# Side-chain swaps in a minibinder against a DNA packaging protein

A tryptophan on a helix of the target, a DNA packaging protein, was the most distinctive residue of the binding site. Around it lay a largely helical surface of isoleucines, other nonpolar side chains and scattered charges. A 74-residue minibinder was varied against this site, and each candidate was compared with the incumbent, the best design up to that point. No binding was measured, and every structure and outcome described here was predicted.

Target sequence, possibly one domain of the protein: MMIVTLEEVKNWLRVDFSDDDTLITTLINAAEEYLKNATGITFDATNYLAKIFCMTLIADWYENRELIGKASDQVRPILQSILAQLTYAYGGETT

Starting binder sequence: DKSFEEFLRKFIKALVQNPVLFALFFRWFKRRMKGDDDAIQLFADIGREEKKKVPPKRAKQIKKIIEEVLAENN

The predicted pose of the binder on its target:
């Protein structure tokens, strides 16, 4: 169920200190739950669109803490494009 | 940072498969990296490398998007 790891996210955010490790772990869990709720699918670290989805949300939330759990106007088009692609790719899975 | 660059390469490899998504993501990335011209240029340079691996029509779309996004004022 792990799409991204703490170390991957810290590299993406360019954070080299540990003070926010608990916050970032919480953001990881929230982003993975958001994707699961939006698609009904559990992804893993092999799906790079799922990784991009999570990294985009986590970065937006890390910079805008009041938006945690929400898809802001800035990221929503990216997320919608990824969701459309993931849904298309996994449409056969439901049959 | 090598880890950041490697991560970016993997993302851009996936993004160039869909020019619309590439454009959306690169615009967001550029805004997010405001003040870090090296990171923005790194994205563009990797995009130019990765577009060579997709069909010519798509590669032309990616090239145009890179030029457009780099020219935009945030």
């Amino acid at each position: 169920m792990m799409i991204v790891t703490l170390e991957e996210v810290k590299n993406w955010l360019r954070v080299d200190f540990s003070d926010d490790d608990t916050l970032i772990t919480t953001l990881i869990n929230a982003a993975e739950e958001y994707l699961k709720n939006a698609t009904g699918i559990t992804f893993d670290a092999t799906n790079y669109l799922a990784k991009i989805f999570c990294m985009t949300l986590i970065a937006d939330w890390y910079e805008n803490r009041e938006l945690i759990g929400k898809a802001s106007d800035q990221v929503r088009p990216i997320l919608q494009s990824i969701l459309a692609q993931l849904t298309y790719a996994y449409g056969g899975e439901t049959t | 940072d090598k880890s950041f660059e490697e991560f970016l390469r993997k993302f851009i490899k996936a993004l160039v498969q869909n020019p619309v998504l590439f454009a959306l993501f690169f615009r967001w990335f550029k805004r997010r990296m405001k003040g870090d011209d090296d990171a923005i240029q790194l994205f563009a340079d990797i995009g130019r490398e990765e577009k060579k691996k997709v069909p010519p029509k798509r590669a032309k779309q990616i090239k145009k998007i890179i030029e457009e996004v780099l020219a935009e004022n945030n």

In the starting model, the binder's first two helices surrounded that tryptophan, Trp12, with Phe4, Phe7, Leu8, Phe11, Phe25, Trp28 and Phe29. They also covered the target's Ile52, Ile78 and Ile82, while the binder's Arg32 and Asp36 formed salt bridges with target Glu63 and Arg14, respectively.

## Asn18 to Gln and Leu21 to Gln

Swapping Asn18 to Gln and Leu21 to Gln made the binder rank far worse, and the starting design remained the incumbent. Leu21, on the second helix, had rested against target Ile78 and Ile82, whereas Asn18, in the preceding loop, only grazed Ser81 and Gln85. The candidate could not be placed reliably, perhaps because a polar amide at position 21 suited the isoleucines poorly.

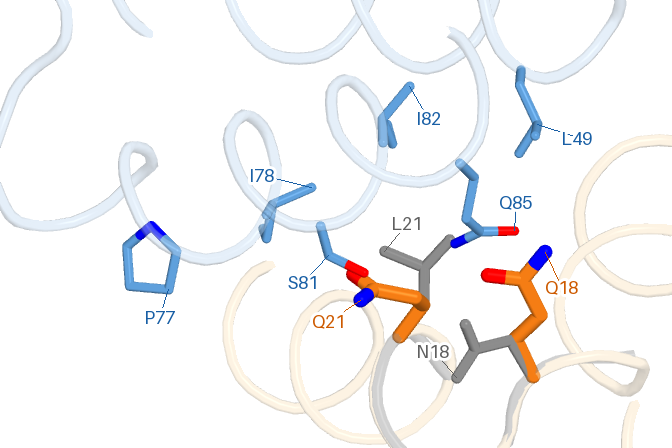
Leu21 to Gln and Asn18 to Gln overlaid on the incumbent's pose near Ile78, Ile82 and Gln85, with old side chains gray, new ones orange and target residues blue. Only one of the repeated predictions is pictured each time, with dashes for its possible hydrogen bonds; some don't hold up in repeat predictions, and the text doesn't count them.

## Asp1 to Asn and Arg32 to Pro

Computed binding fell sharply with Asp1 to Asn and Arg32 to Pro. Asp1 had made no lasting contact, but Arg32 had lain against target Ala59 and paired with Glu63. Proline removes that charge and tends to break helices, and either effect could explain why no dependable complex emerged.

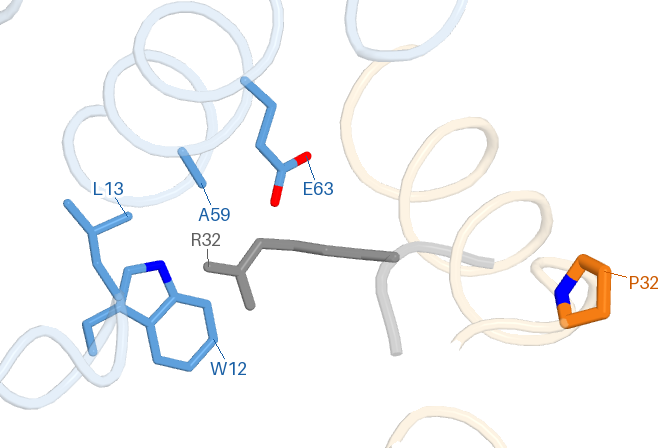
Arg32 to Pro overlaid on the incumbent's pose, beside target Ala59 and Glu63.

## Asp1 to Ser and Ser3 to Met

The candidate carrying Asp1 to Ser and Ser3 to Met ranked better and became the incumbent. Early in the first helix, Ser3 had touched only target Asn11; the longer methionine also reached Glu7, and Ser1 brushed Asn11. The added coverage may have helped, as may the removal of a negative charge near an acidic stretch of the target.

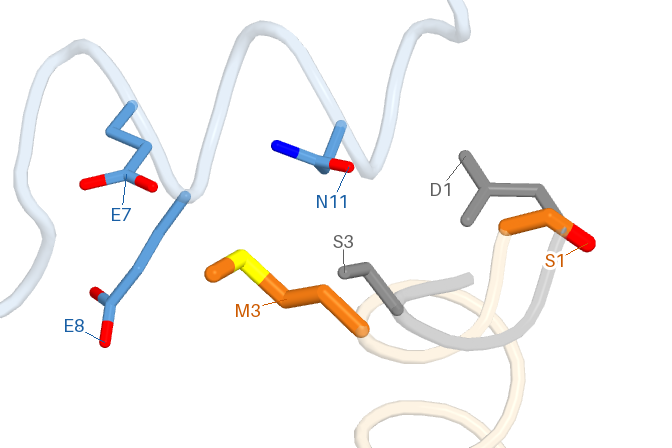
Ser3 to Met and Asp1 to Ser, with target Glu7, Glu8 and Asn11.

## Leu21 to Met and Trp28 to His

Together, Leu21 to Met and Trp28 to His were predicted to be very harmful. From the second helix, Trp28 had spanned target Trp12, Thr56, Ala59, Val75 and Ile78, of which the smaller, more polar histidine kept only Ile78. Met21 held Ile82 but traded Ile78 for Ser81 and Gln85, and the binder's Phe25 also lost Ile78. New hydrogen bonds to target Asn11 and the Trp12 backbone apparently could not offset the thinner nonpolar packing.

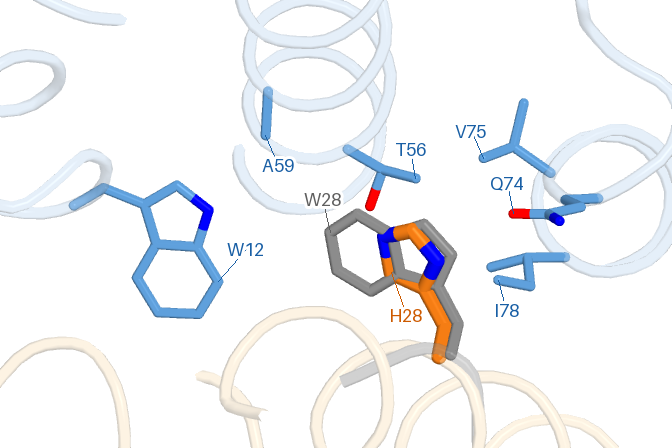
Trp28 to His among target Trp12, Thr56, Ala59, Val75 and Ile78.

## Phe11 to Arg and Leu21 to Phe

With Phe11 to Arg and Leu21 to Phe, the design ranked far lower. Phe11, on the first helix, had nestled among target Trp12, Tyr48, Lys51, Ile52 and Met55. Arginine would bring a charge into this mostly nonpolar patch, and phenylalanine at position 21 might crowd the target's isoleucines, but there was no trustworthy pose to confirm either idea.

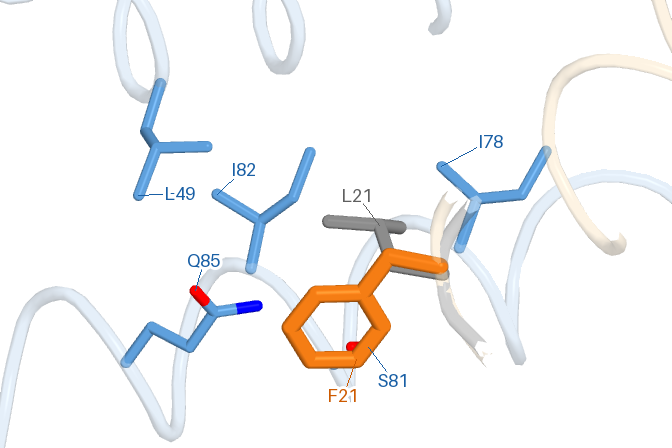
Leu21 to Phe overlaid on the incumbent's pose, near target Ile78, Ser81 and Ile82.

## Lys10 to Leu and Trp28 to Ser

Lys10 to Leu, paired with Trp28 to Ser, sent computed binding steeply down. Leucine could not make the hydrogen bond that Lys10 had offered target Tyr48, and serine could fill little of the space the indole had occupied between target Trp12 and Ile78. Both losses may have contributed, and the binder's placement became uncertain.

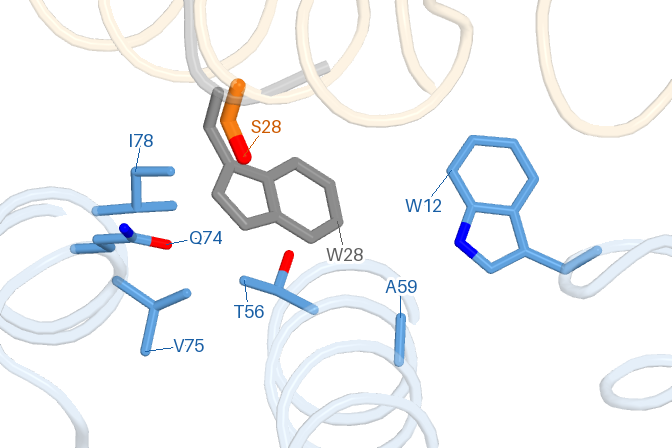
Trp28 to Ser, with target Trp12, Thr56, Val75 and Ile78.

## Phe11 to Met and Phe29 to Trp

The swaps Phe11 to Met and Phe29 to Trp were predicted to be harmless but brought no clear gain, so the incumbent stayed. Met11 kept target Trp12 and Ile52 while giving up Tyr48, Lys51 and Met55, and Trp29 met Trp12 as phenylalanine had. The binder's Phe7 left Glu8 and gained Trp12 and Lys51, although Leu8 lost Trp12. A flexible nonpolar side chain thus seemed adequate at position 11, possibly with its neighbor's help.

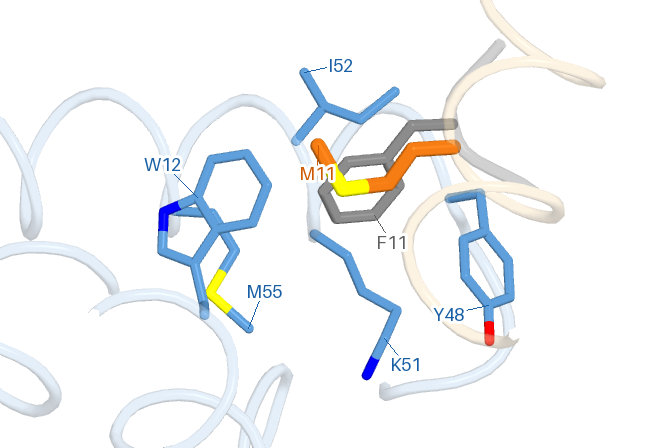
Phe11 to Met, with target Trp12, Tyr48, Lys51, Ile52 and Met55.

## Trp28 to Tyr and Gln61 to Glu

The ranking scarcely moved with Trp28 to Tyr and Gln61 to Glu, and neither was carried forward. Tyr28 retained target Thr56, Val75 and Ile78 but not Trp12 or Ala59, suggesting that another large aromatic ring could do much of the indole's work. Hydrogen bonds appeared from the binder's Phe4 backbone to target Asn11 and from Arg32 to the Trp12 backbone. Position 61, on the fourth helix, had no persistent target contact in either form.

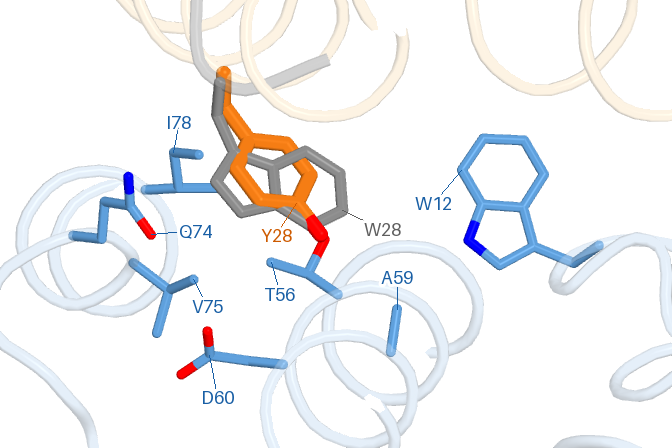
Trp28 to Tyr, with target Trp12, Thr56, Ala59, Val75 and Ile78.

## Leu21 to Tyr and Phe25 to Met

A candidate combining Leu21 to Tyr and Phe25 to Met ranked far worse. Phe25 had bridged target Trp12, Ile52 and Ile78, a helical turn from where Leu21 met Ile78 and Ile82. No convincing bound arrangement was found; a bulky phenol at one position and a missing ring at the other may have spoiled the fit of the second helix.

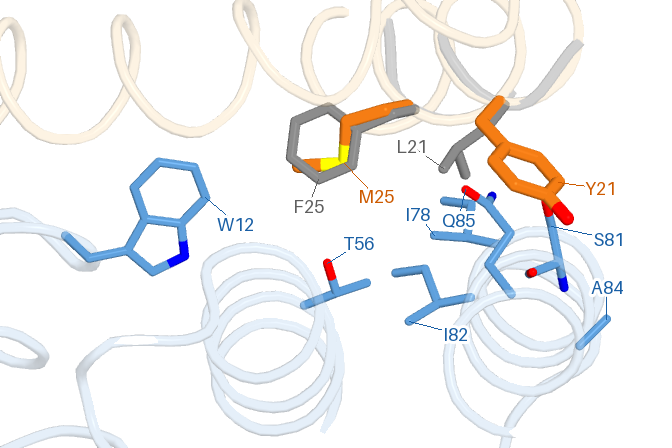
Leu21 to Tyr and Phe25 to Met overlaid on the incumbent's pose, near target Trp12, Ile78 and Ile82.

## Phe11 to Val and Leu24 to Tyr

Computed binding went down with Phe11 to Val and Leu24 to Tyr. The short valine reached only target Ile52, and the binder's Phe7 exchanged Glu8 for Trp12. Tyr24 leaned on target Pro77 just as leucine had, so the contacts pointed to an underfilled position 11, although the swaps were not tested separately.

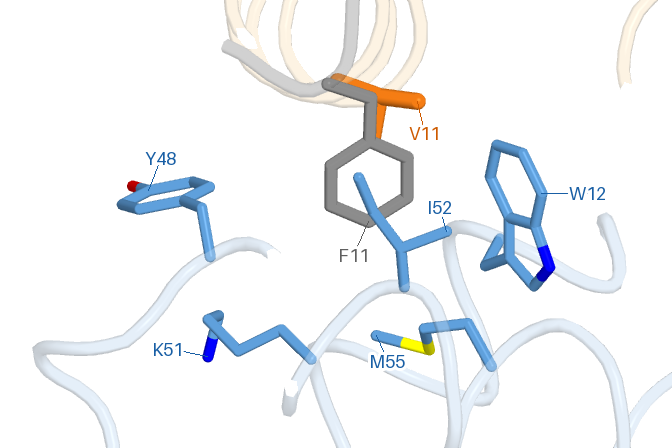
Phe11 to Val, with target Trp12, Tyr48, Ile52 and Met55.

## Phe29 to Arg and Asp36 to Ile

Changing Phe29 to Arg and Asp36 to Ile was predicted to be strongly harmful. The first swap put a charge where a ring had touched target Trp12, and the second removed the loop carboxylate that had paired with target Arg14. Either mismatch might account for the result, but the modelled complex was too uncertain to distinguish them.

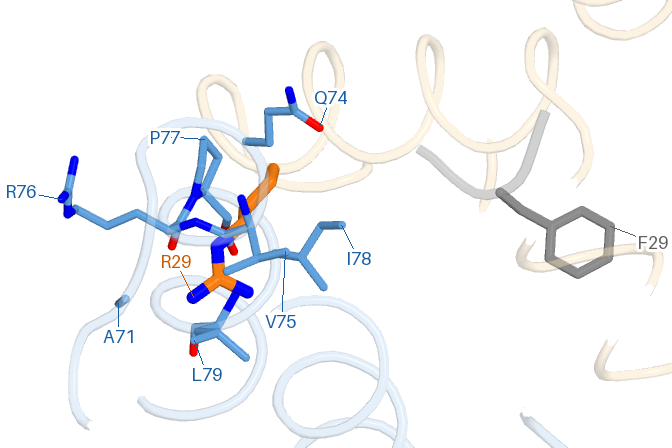
Phe29 to Arg overlaid on the incumbent's pose, with target Gln74, Val75, Pro77 and Ile78 drawn.

## Phe11 to Trp and Leu21 to Tyr

The binder ranked far lower with Phe11 to Trp and Leu21 to Tyr. Both swaps enlarged side chains already seated against the target, at Ile52 and Ile78 respectively, and no reliable pose resulted. Crowding was a plausible cause, though Tyr21 had appeared in another low-ranking candidate and the effect of Trp11 alone remained unknown.

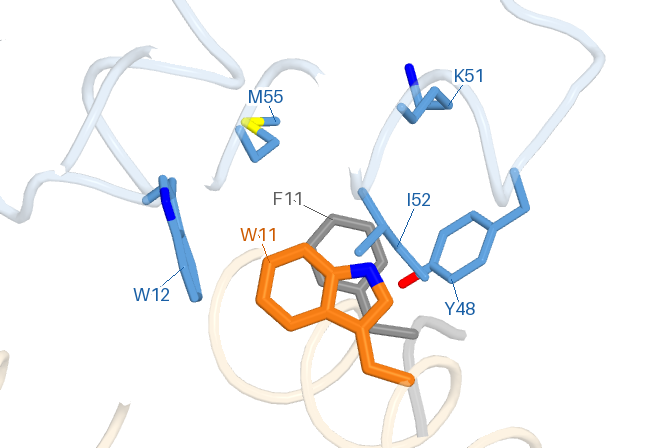
Phe11 to Trp, with target Trp12, Tyr48, Ile52 and Met55.

## Ser1 to Thr and Met3 to Asp

Ser1 to Thr with Met3 to Asp ranked worse than the incumbent. Thr1 lost the light touch on target Asn11, while Asp3 left Glu7 and only skimmed Asn11. A short acidic side chain probably covered less surface and was repelled by the target's glutamates. A hydrogen bond gained between binder Arg31 and target Gln74 did not make up the difference.

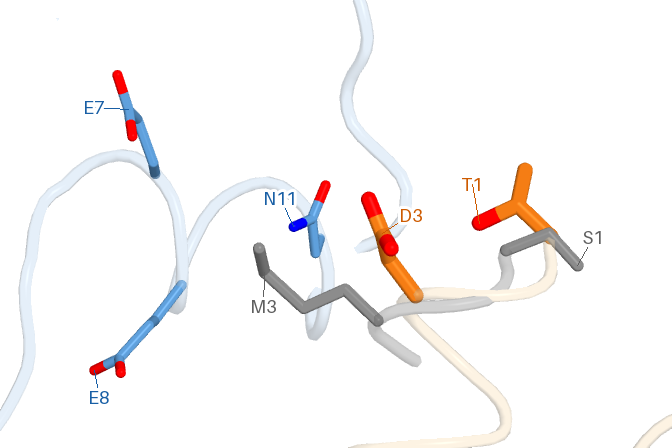
Met3 to Asp and Ser1 to Thr, with target Glu7, Glu8 and Asn11.

## Phe7 to Leu and Arg48 to Lys

Computed binding went up with Phe7 to Leu and Arg48 to Lys, and both passed into a new incumbent. In the preceding one, Phe7 had lain against target Glu8 and Asn11; leucine kept Glu8 and met Trp12 instead of Asn11. Position 48, on the third helix, made no stable target contact before or after, so a better fit against the tryptophan was the likelier, though unproven, explanation.

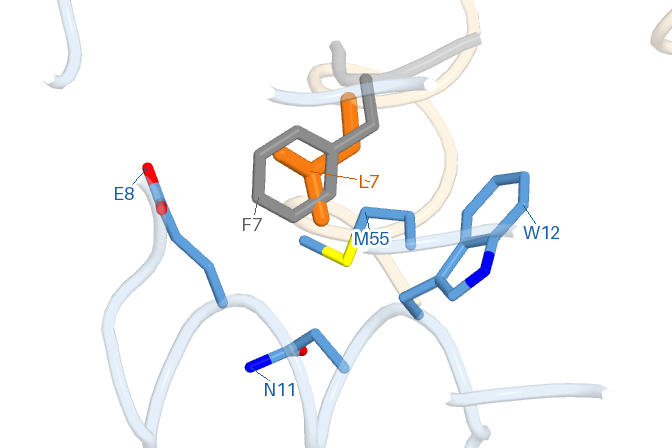
Phe7 to Leu, with target Glu8, Asn11, Trp12 and Met55.

## Phe11 to Ser and Trp28 to Tyr

The pairing of Phe11 to Ser and Trp28 to Tyr ranked lower. Ser11 kept target Ile52 but lost Trp12, Tyr48 and Met55, although the binder's Leu7 picked up Met55. Tyr28 again gave up Trp12 and Ala59. Because that tyrosine had been tolerated earlier, the small polar serine was the more probable cause.

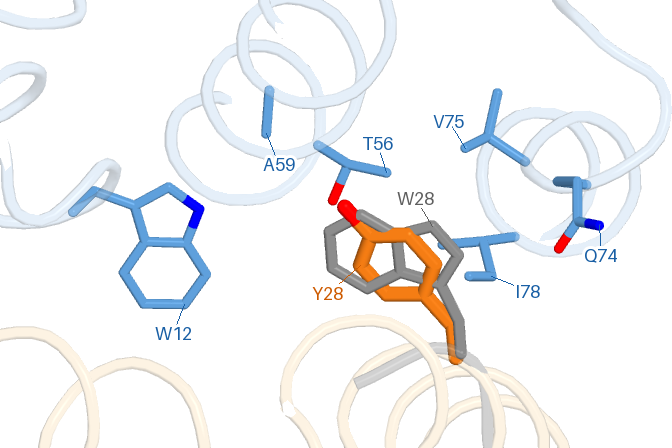
Trp28 to Tyr amid target Trp12, Thr56, Ala59, Gln74, Val75 and Ile78.

## Leu7 to Glu and Arg32 to Glu

A large drop in computed binding followed Leu7 to Glu and Arg32 to Glu. Leu7 had sat against target Glu8 and Trp12, and Arg32 had formed the salt bridge to Glu63. Each new carboxylate would therefore face a target glutamate, and repulsion may explain why the model found no settled placement.

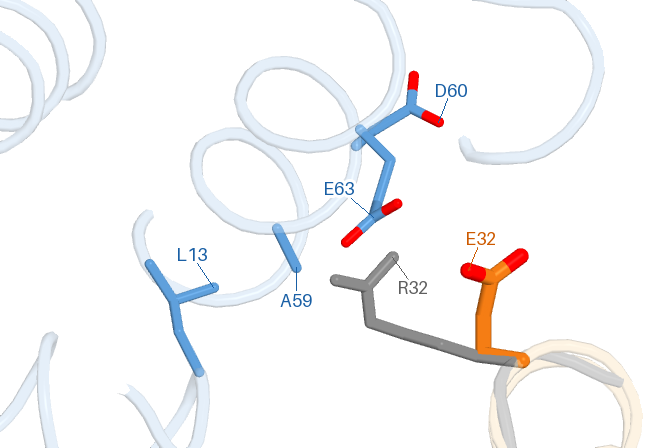
Arg32 to Glu overlaid on the incumbent's pose, near target Ala59, Asp60 and Glu63.

## Phe11 to Val and Arg32 to His

The candidate bearing Phe11 to Val and Arg32 to His ranked far worse. Val11 touched target Trp12 and Ile52 but not Tyr48 or Met55, and histidine, usually uncharged, stayed against Ala59 and Glu63 without a salt bridge. The binder's Trp28 and Phe29 both lost Trp12, while Trp28 gained Gln74 and Met33 gained Arg14. The fall exceeded that of the earlier valine candidate, hinting that the salt bridge mattered, though the incumbent and partner swap differed.

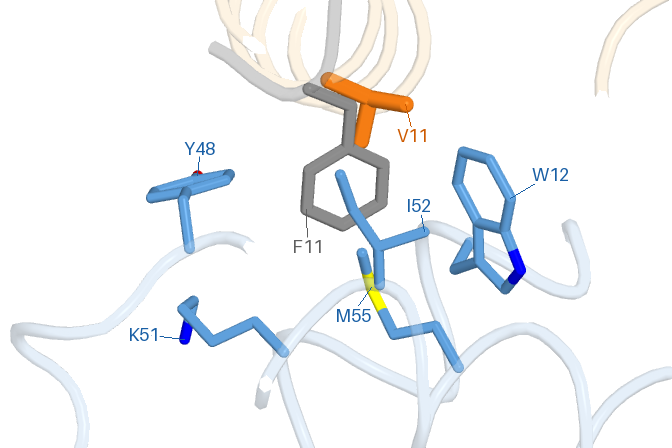
Phe11 to Val amid target Trp12, Tyr48, Lys51, Ile52 and Met55.

## The resulting design and the target's preferences

The best design carried Asp1 to Ser, Ser3 to Met, Phe7 to Leu and Arg48 to Lys. It ranked far better than the start, and its interface was predicted with confidence.

Its sequence: SKMFEELLRKFIKALVQNPVLFALFFRWFKRRMKGDDDAIQLFADIGKEEKKKVPPKRAKQIKKIIEEVLAENN

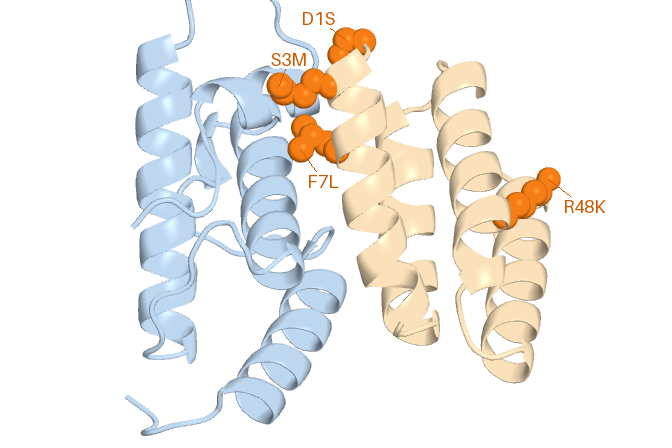
The whole final complex, with the target pale blue, the binder pale orange and side chains that differ from the start as orange spheres.

The predictions favored a nonpolar binder face that enclosed target Trp12 with Phe4, Leu7, Leu8, Phe11, Phe25, Trp28 and Phe29, and extended over the target's isoleucines with Leu15 and Leu21. Because swaps came in pairs, preferences at single positions remained inferences. Position 11 suited phenylalanine or methionine, whereas candidates with small, charged or larger residues there ranked lower. Position 28 suited a large aromatic ring, tryptophan or tyrosine, over histidine or serine. Leucine was the safest choice at position 21, since every candidate that replaced it ranked far worse.

At the rim, the predictions favored Met3 across target Glu7 and Asn11, and complementary charges, with Arg32 facing Glu63 and Asp36 facing Arg14. The final model added hydrogen bonds from binder Ser1 to target Asn11 and from Asn18 to Gln85. The features to avoid were acidic side chains beside the target's glutamates, proline in the second helix, and charges or gaps in the nonpolar face around Trp12.